A tryptophan on a β-strand marked the binding site of the target, a bacterial Activator of Hsp90 ATPase homologue 1/2-like C-terminal domain-containing protein. Around it lay a hydrophobic patch bordered by acidic residues, against which a 63-residue, three-helix minibinder was modelled. All structures and binding effects described here came from computational prediction, not from experiment.

Target sequence: MTDLTITRLLDAPRELVFRVWTDPDHLAQWWGPAGFTSRSCTVNLTEGGKWRTCISDGETVLWMSGVYHEIVPPERLVFSFAWEEPEGFRGHDTLVTVDFFDLDGKTEMSFHQAVFETVAERDSHVEGWQSCFGRLTEHVADASGR

Starting binder sequence: MLTKEERKEKREKMAEKFIKRIAKKYKKTGNEEEVKPAAAFALGALVPANFPKYYGKFLRLLR

Helix 2 of the binder placed F41 among target P33, I55, W83, H125, G128, W129 and C132, with binder A38, A45 and L46 resting on target F36, W83 and L62, respectively. Helix 1 supplied salt bridges, from R7 and R11 to target E85 and from R21 to target D57. This design served as the first lead, and each mutant was made from, and compared with, the current lead.

The first mutant combined R7A, K25M and F51Y, and the result was poorer predicted binding. Binder A7 still reached target F89 but gave up the salt bridge to E85 and the contact with P86. Binder Y51 added a contact with target A120, while M25 had no stable partner. The lost charge pair was a plausible cost, although it was not tested alone.

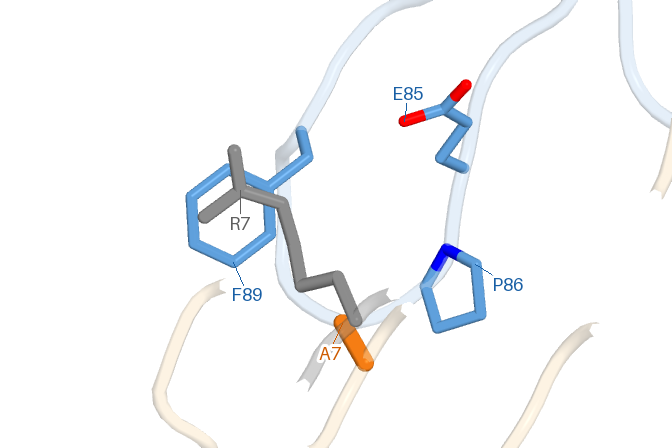
R7A beside target E85, P86 and F89, with the old side chain gray, the new one orange and target residues blue. Only one of the repeated predictions is pictured each time, with dashes for its possible hydrogen bonds; some don't hold up in repeat predictions, and the text doesn't count them.

Binding after P37H, A42F and P52F was predicted to be much weaker. Binder A42 had only grazed the target, whereas F42 pressed against target F36, I55, S56, T60 and L62, and binder H37 gained a hydrogen bond to target E127. Binder F18, however, lost its contact with target F36, suggesting that the new ring at position 42 crowded the existing interface.

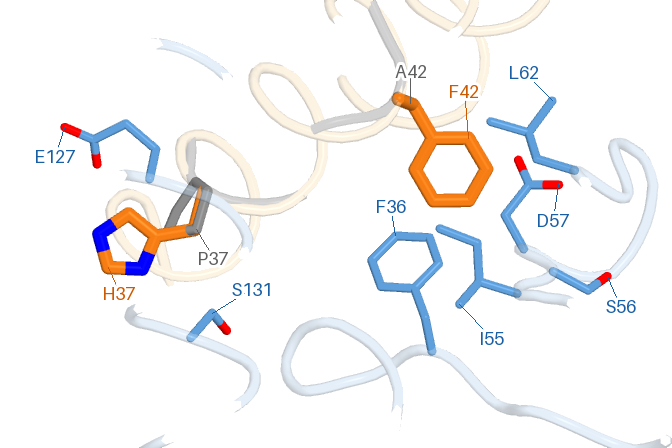
A42F and P37H with target F36, I55, L62, E127 and S131.

With L2M, K10L and P52A, the binder was expected to associate about as readily as the current lead, which was retained. Binder M2 kept the backbone hydrogen bond to target E87, and L10 lay against target P86 as the lysine had. Binder A52 lost touch with target A120, apparently at little cost.

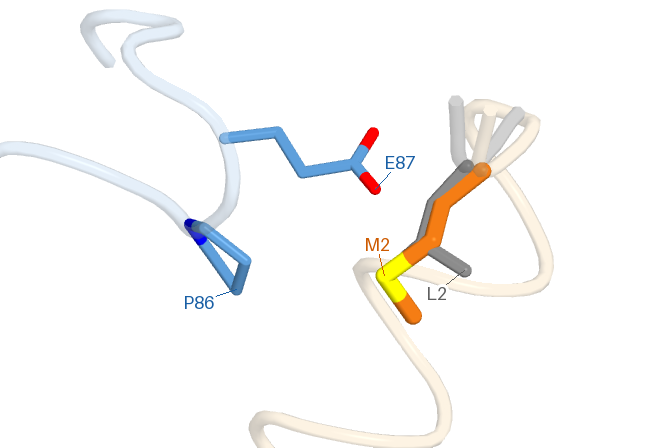
L2M near target P86 and E87.

For the R7V, R11W and K25H mutant, computed affinity seemed about the same, so the lead stood. Both arginine salt bridges to target E85 vanished, but binder V7 and W11 maintained contact with target P86. Binder K4 formed its own salt bridge to E85, which may have compensated.

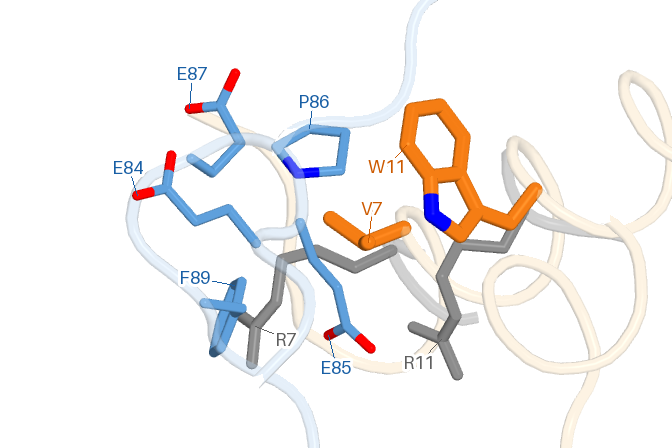
R7V and R11W with target E85, P86, E87 and F89.

The binder was next altered by F18H, E34D and P48G, and its modelled grip loosened greatly. Binder H18 hydrogen-bonded to target T60 but lacked the phenylalanine's contact with F36, while the smaller D34 and G48 scarcely reached target A34 and E121. Binder R7 also lost its salt bridge. With losses so dispersed, no single mutation could be blamed.

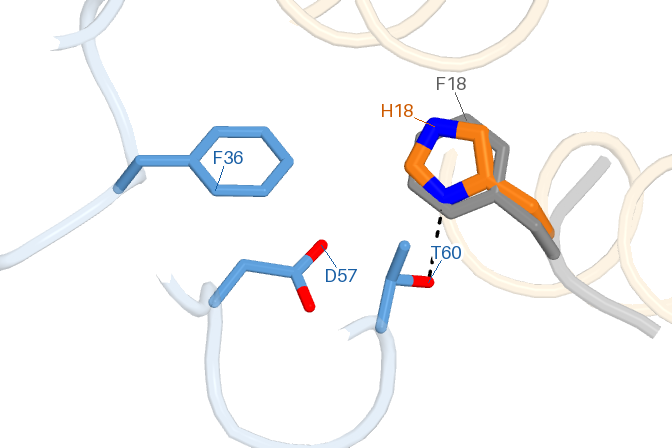
F18H beside target F36, D57 and T60.

The net effect of L2N, A38V and L46W was far poorer predicted binding. The larger binder residues V38 and W46 added contacts with target P33 and T60, respectively, but N2 let go of target E87 and R7 parted from target E85 and P86. Extra bulk on helix 2 may have disturbed the seating of helix 1, or the change at position 2 may have done so directly.

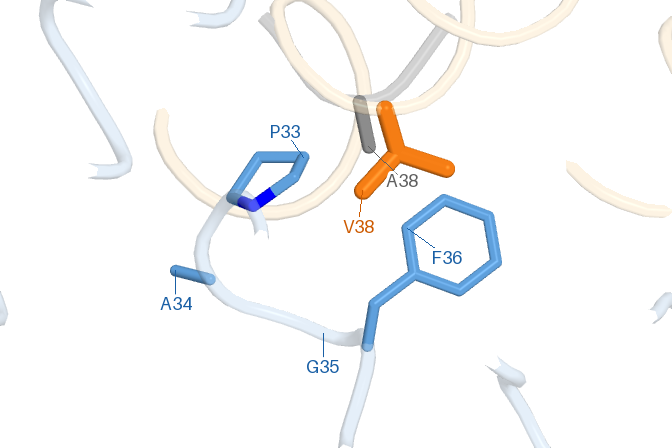
A38V with target P33, A34, G35 and F36.

After R21P, E34N and K36T, computed binding was much weaker. The binder could not be placed reliably, so its new contacts were unknown. Binder R21 had formed a salt bridge with target D57 and a hydrogen bond with T60. A proline side chain can supply neither and tends to disrupt helices, making it a reasonable suspect.

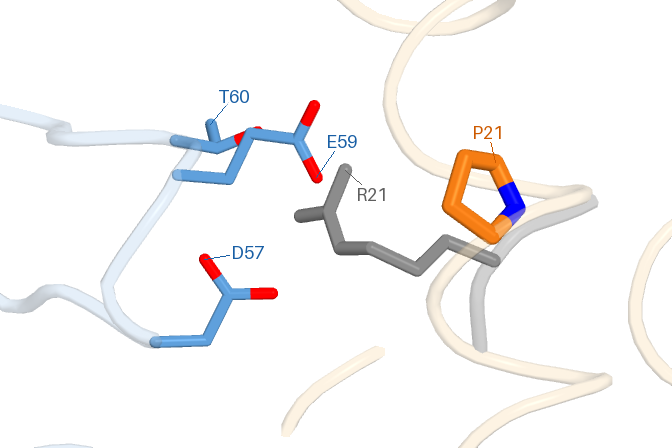
R21P with target D57, E59 and T60.

The K10Y, E34Y and P37L mutant was predicted to associate far less readily than the current lead. The original residues had rested on target P86, on A34, and on E127 and S131, respectively. Larger side chains might have fitted poorly there, but no trustworthy bound structure emerged to show it.

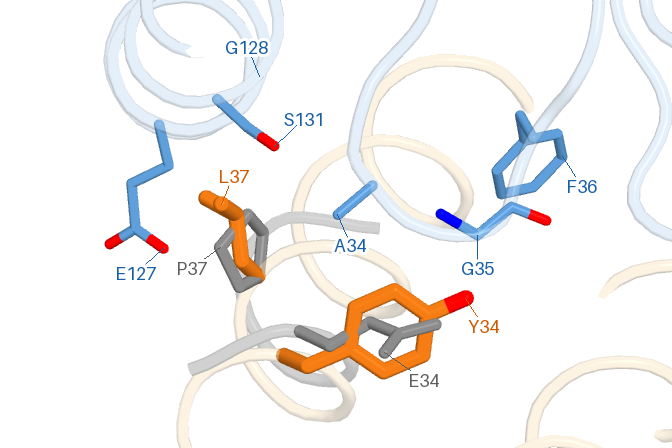
P37L and E34Y with target A34, F36, E127 and S131.

With R11M, E12M and A40S, modelled affinity appeared higher, and this mutant became the current lead. Binder M11 gave up a salt bridge yet stayed against target E85 and P86, while M12 made no lasting contact. Binder S40 replaced a simple contact with a hydrogen bond to the backbone of target S124. That small polar side chain may have helped, although its share of the gain was not isolated.

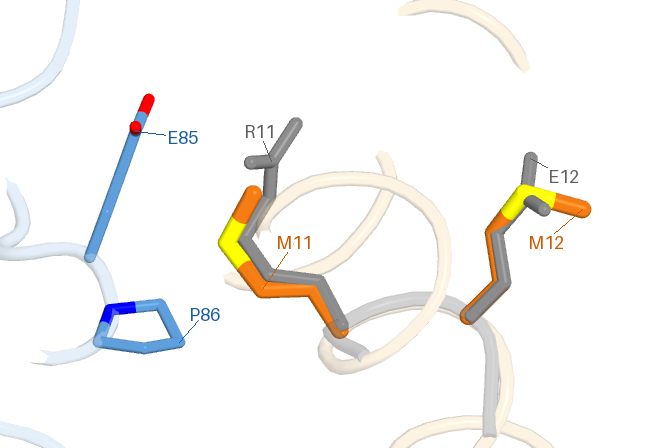
R11M and E12M with target E85 and P86.

The new lead was altered by R7Y, M11E and L46A, which greatly loosened its predicted hold. No dependable complex was obtained. Judging from the old contacts, the mutations removed the salt bridge to target E85, put a negative charge beside that same glutamate, and shortened the side chain that had covered target L62.

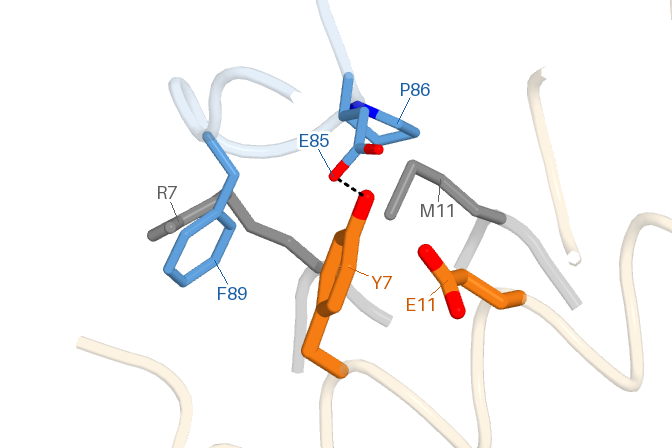
R7Y and M11E with target E85, P86 and F89.

For R7A, F18E and A38S, the verdict was much poorer computed binding. Binder E18 hydrogen-bonded to target T60, and S38 to the backbone of target A34. However, E18 left target F36 and sat close to the like-charged D57, while binder A7 could not pair with target E85. Repulsion and lost contacts probably outweighed the new hydrogen bonds.

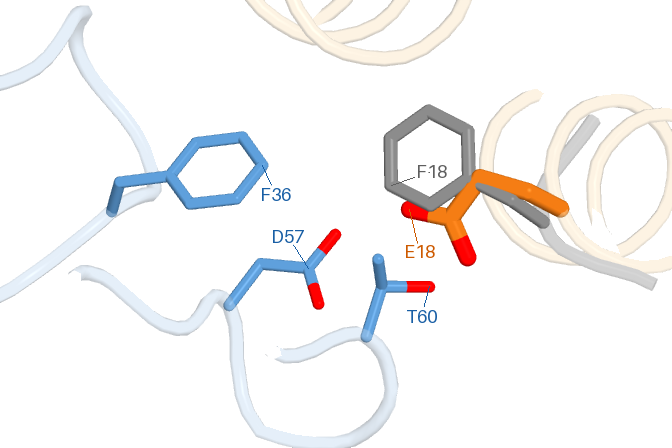
F18E beside target F36, D57 and T60.

Binding after F18H, I22M and A49E was predicted to be stronger, and all three mutations were carried forward. Binder H18 preserved the contacts with target F36 and T60 while adding a hydrogen bond to T60, as a polar ring can. Binder M22 only brushed target D57, and E49 had no regular partner. Elsewhere, binder Y55 gained a hydrogen bond to target E127 as S40 lost its bond to target S124. F18H had earlier appeared in a much weaker mutant, where it missed F36, so its value may have depended on the surrounding sequence.

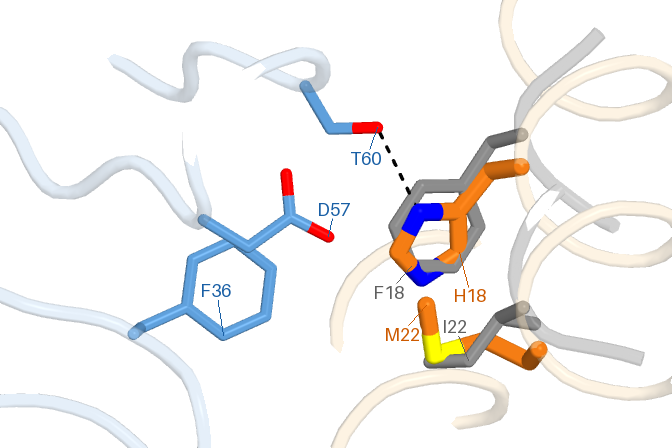
F18H and I22M with target F36, D57 and T60.

Carrying H18K, R21Q and F51L, the binder was expected to associate much less readily. The salt bridge to target D57 passed from binder position 21 to K18, while Q21 hydrogen-bonded to D57 in place of T60. Binder L51 stayed on target S124. Lysine lacked the ring's contact with target F36, and relocating the positive charge seemed an inadequate substitute for the old arrangement.

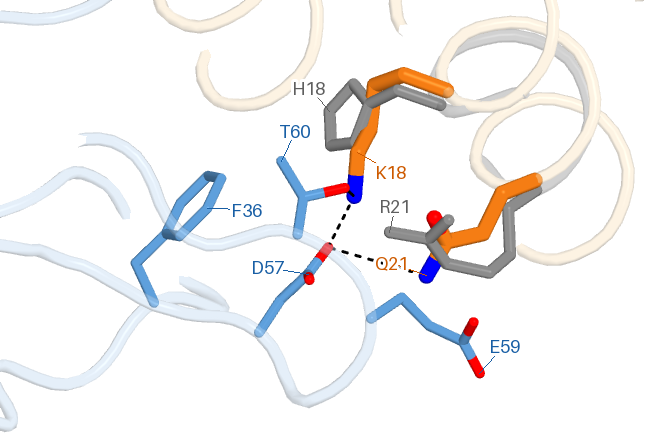
H18K and R21Q with target F36, D57, E59 and T60.

The predicted affinity of the E33Y, K36R and P48R mutant appeared far lower, and its position on the target was uncertain. Binder E33 and K36 had been marginal to the interface, whereas P48 had leaned on target E121. Losing the proline may have relaxed the loop after helix 2, but the contacts did not establish a cause.

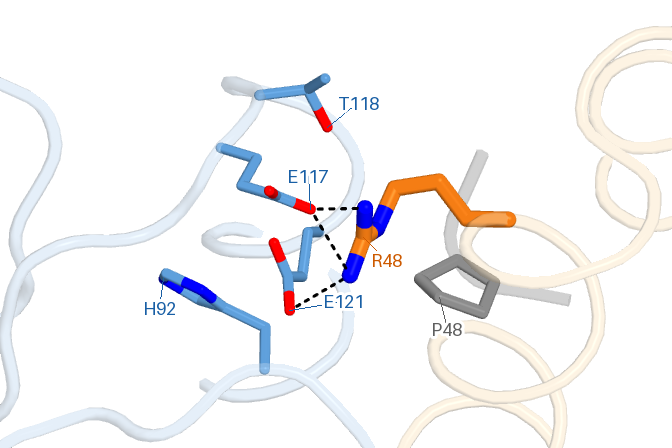
P48R with target H92, E117, T118 and E121.

Introducing R7Q, R21L and P52D loosened the modelled grip sharply. Binder Q7 hydrogen-bonded to the backbone of target P86 and L21 lay against target D57, but neither neutral residue could keep its predecessor's salt bridge. Binder D52 hardly reached target A120. A new salt bridge from binder K17 to target E59 apparently did not make up the difference.

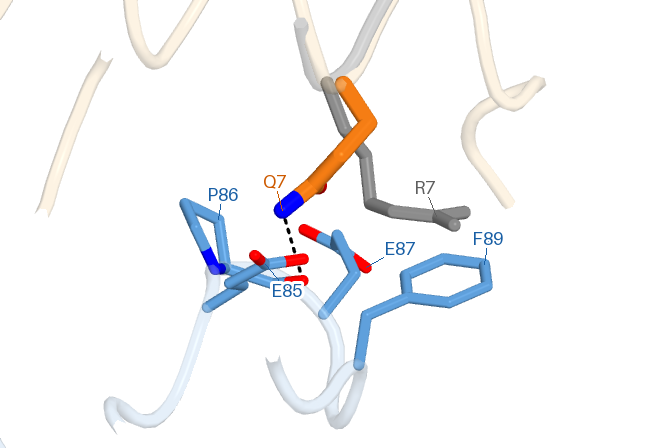
R7Q near target E85, P86, E87 and F89.

The outcome of M11R, H18F and S40A, each a return to the starting residue, was poorer predicted binding. Binder F18 touched target F36, D57 and T60 but offered no hydrogen bond, R11 did not regain its salt bridge to target E85, and A40 remained marginal. At least one of M11, H18 and S40 therefore seemed to benefit the current lead.

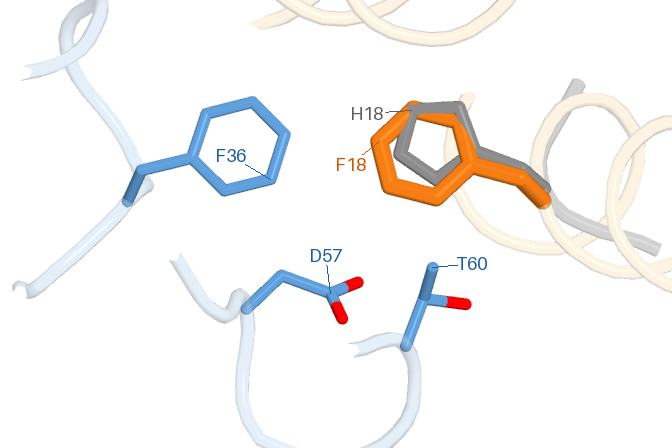
H18F beside target F36, D57 and T60.

Following L2V, K25A and A45V, computed binding was far weaker, with no reliable placement of the binder. Binder A45 had nestled against target L62 and W83, one helical turn from binder F41. A branched valine may have been too large there, although disruption of the contact between binder L2 and target E87 could also have contributed.

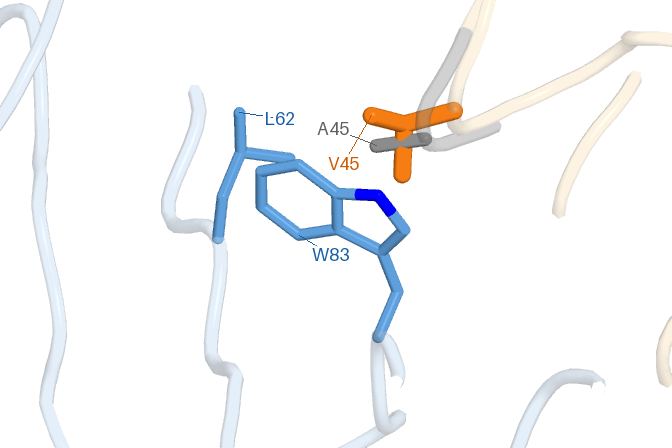
A45V with target L62 and W83.

The E33K, A42V and L46R mutant was predicted to associate about as readily as the current lead and was not adopted. Binder V42 reached target T60, and R46 exchanged contact with target L62 for a hydrogen bond to the backbone of target E84. Binder S40 recovered its bond to target S124, but F41 lost target I55. Gains and losses appeared to cancel.

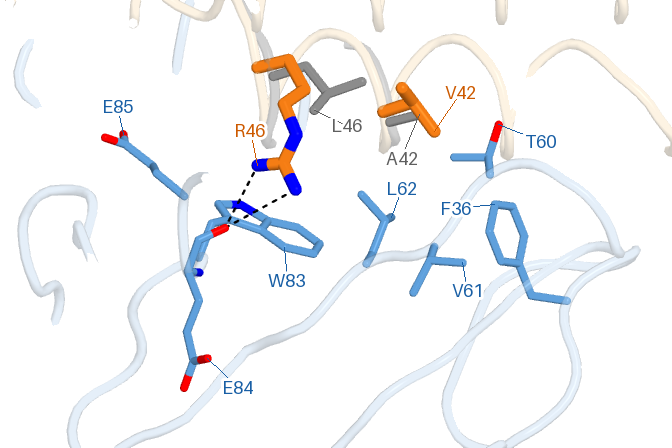
L46R and A42V with target F36, T60, L62, W83 and E84.

The best design thus carried R11M, E12M, F18H, I22M, A40S and A49E. It was predicted to bind far better than the starting design, and its interface was modelled with confidence.

Final binder sequence: MLTKEERKEKMMKMAEKHIKRMAKKYKKTGNEEEVKPAASFALGALVPENFPKYYGKFLRLLR

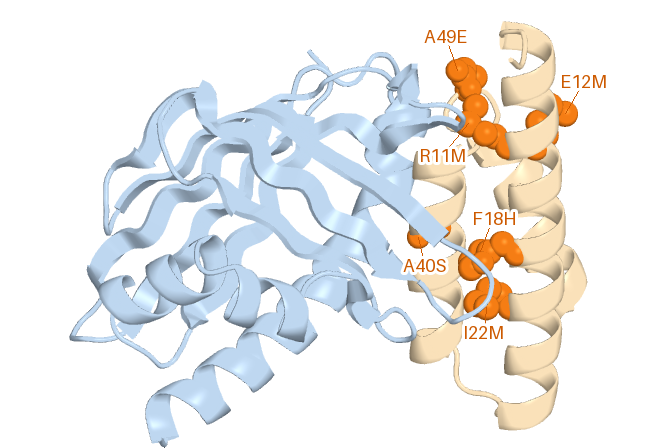
The whole final complex, with the target pale blue, the binder pale orange and side chains that differ from the start as orange spheres.

Overall, the predictions favored a binder with an aromatic anchor flanked by small residues. Binder F41, though never mutated, made the broadest contacts, in the patch around target W83 and W129. The best design kept binder P37, A38, A45 and P48, and every mutant that changed one of them fared far worse, always alongside other mutations. There was some latitude nearby, since serine at binder position 40, valine at 42 and arginine at 46 were accommodated.

Along helix 1, the predictions favored a ring at position 18 against target F36, with histidine also able to bond to target T60, and arginine at 21 facing target D57. They also favored a positive charge near target E85, supplied in the best design by binder R7, while methionine sufficed at position 11. Because mutations always came in groups, the features to avoid remained inferences: acidic side chains at binder positions 11 and 18, loss of the arginine at 21, and added bulk at 38 and 45 or a large ring at 42, where helix 2 already lay close to the target.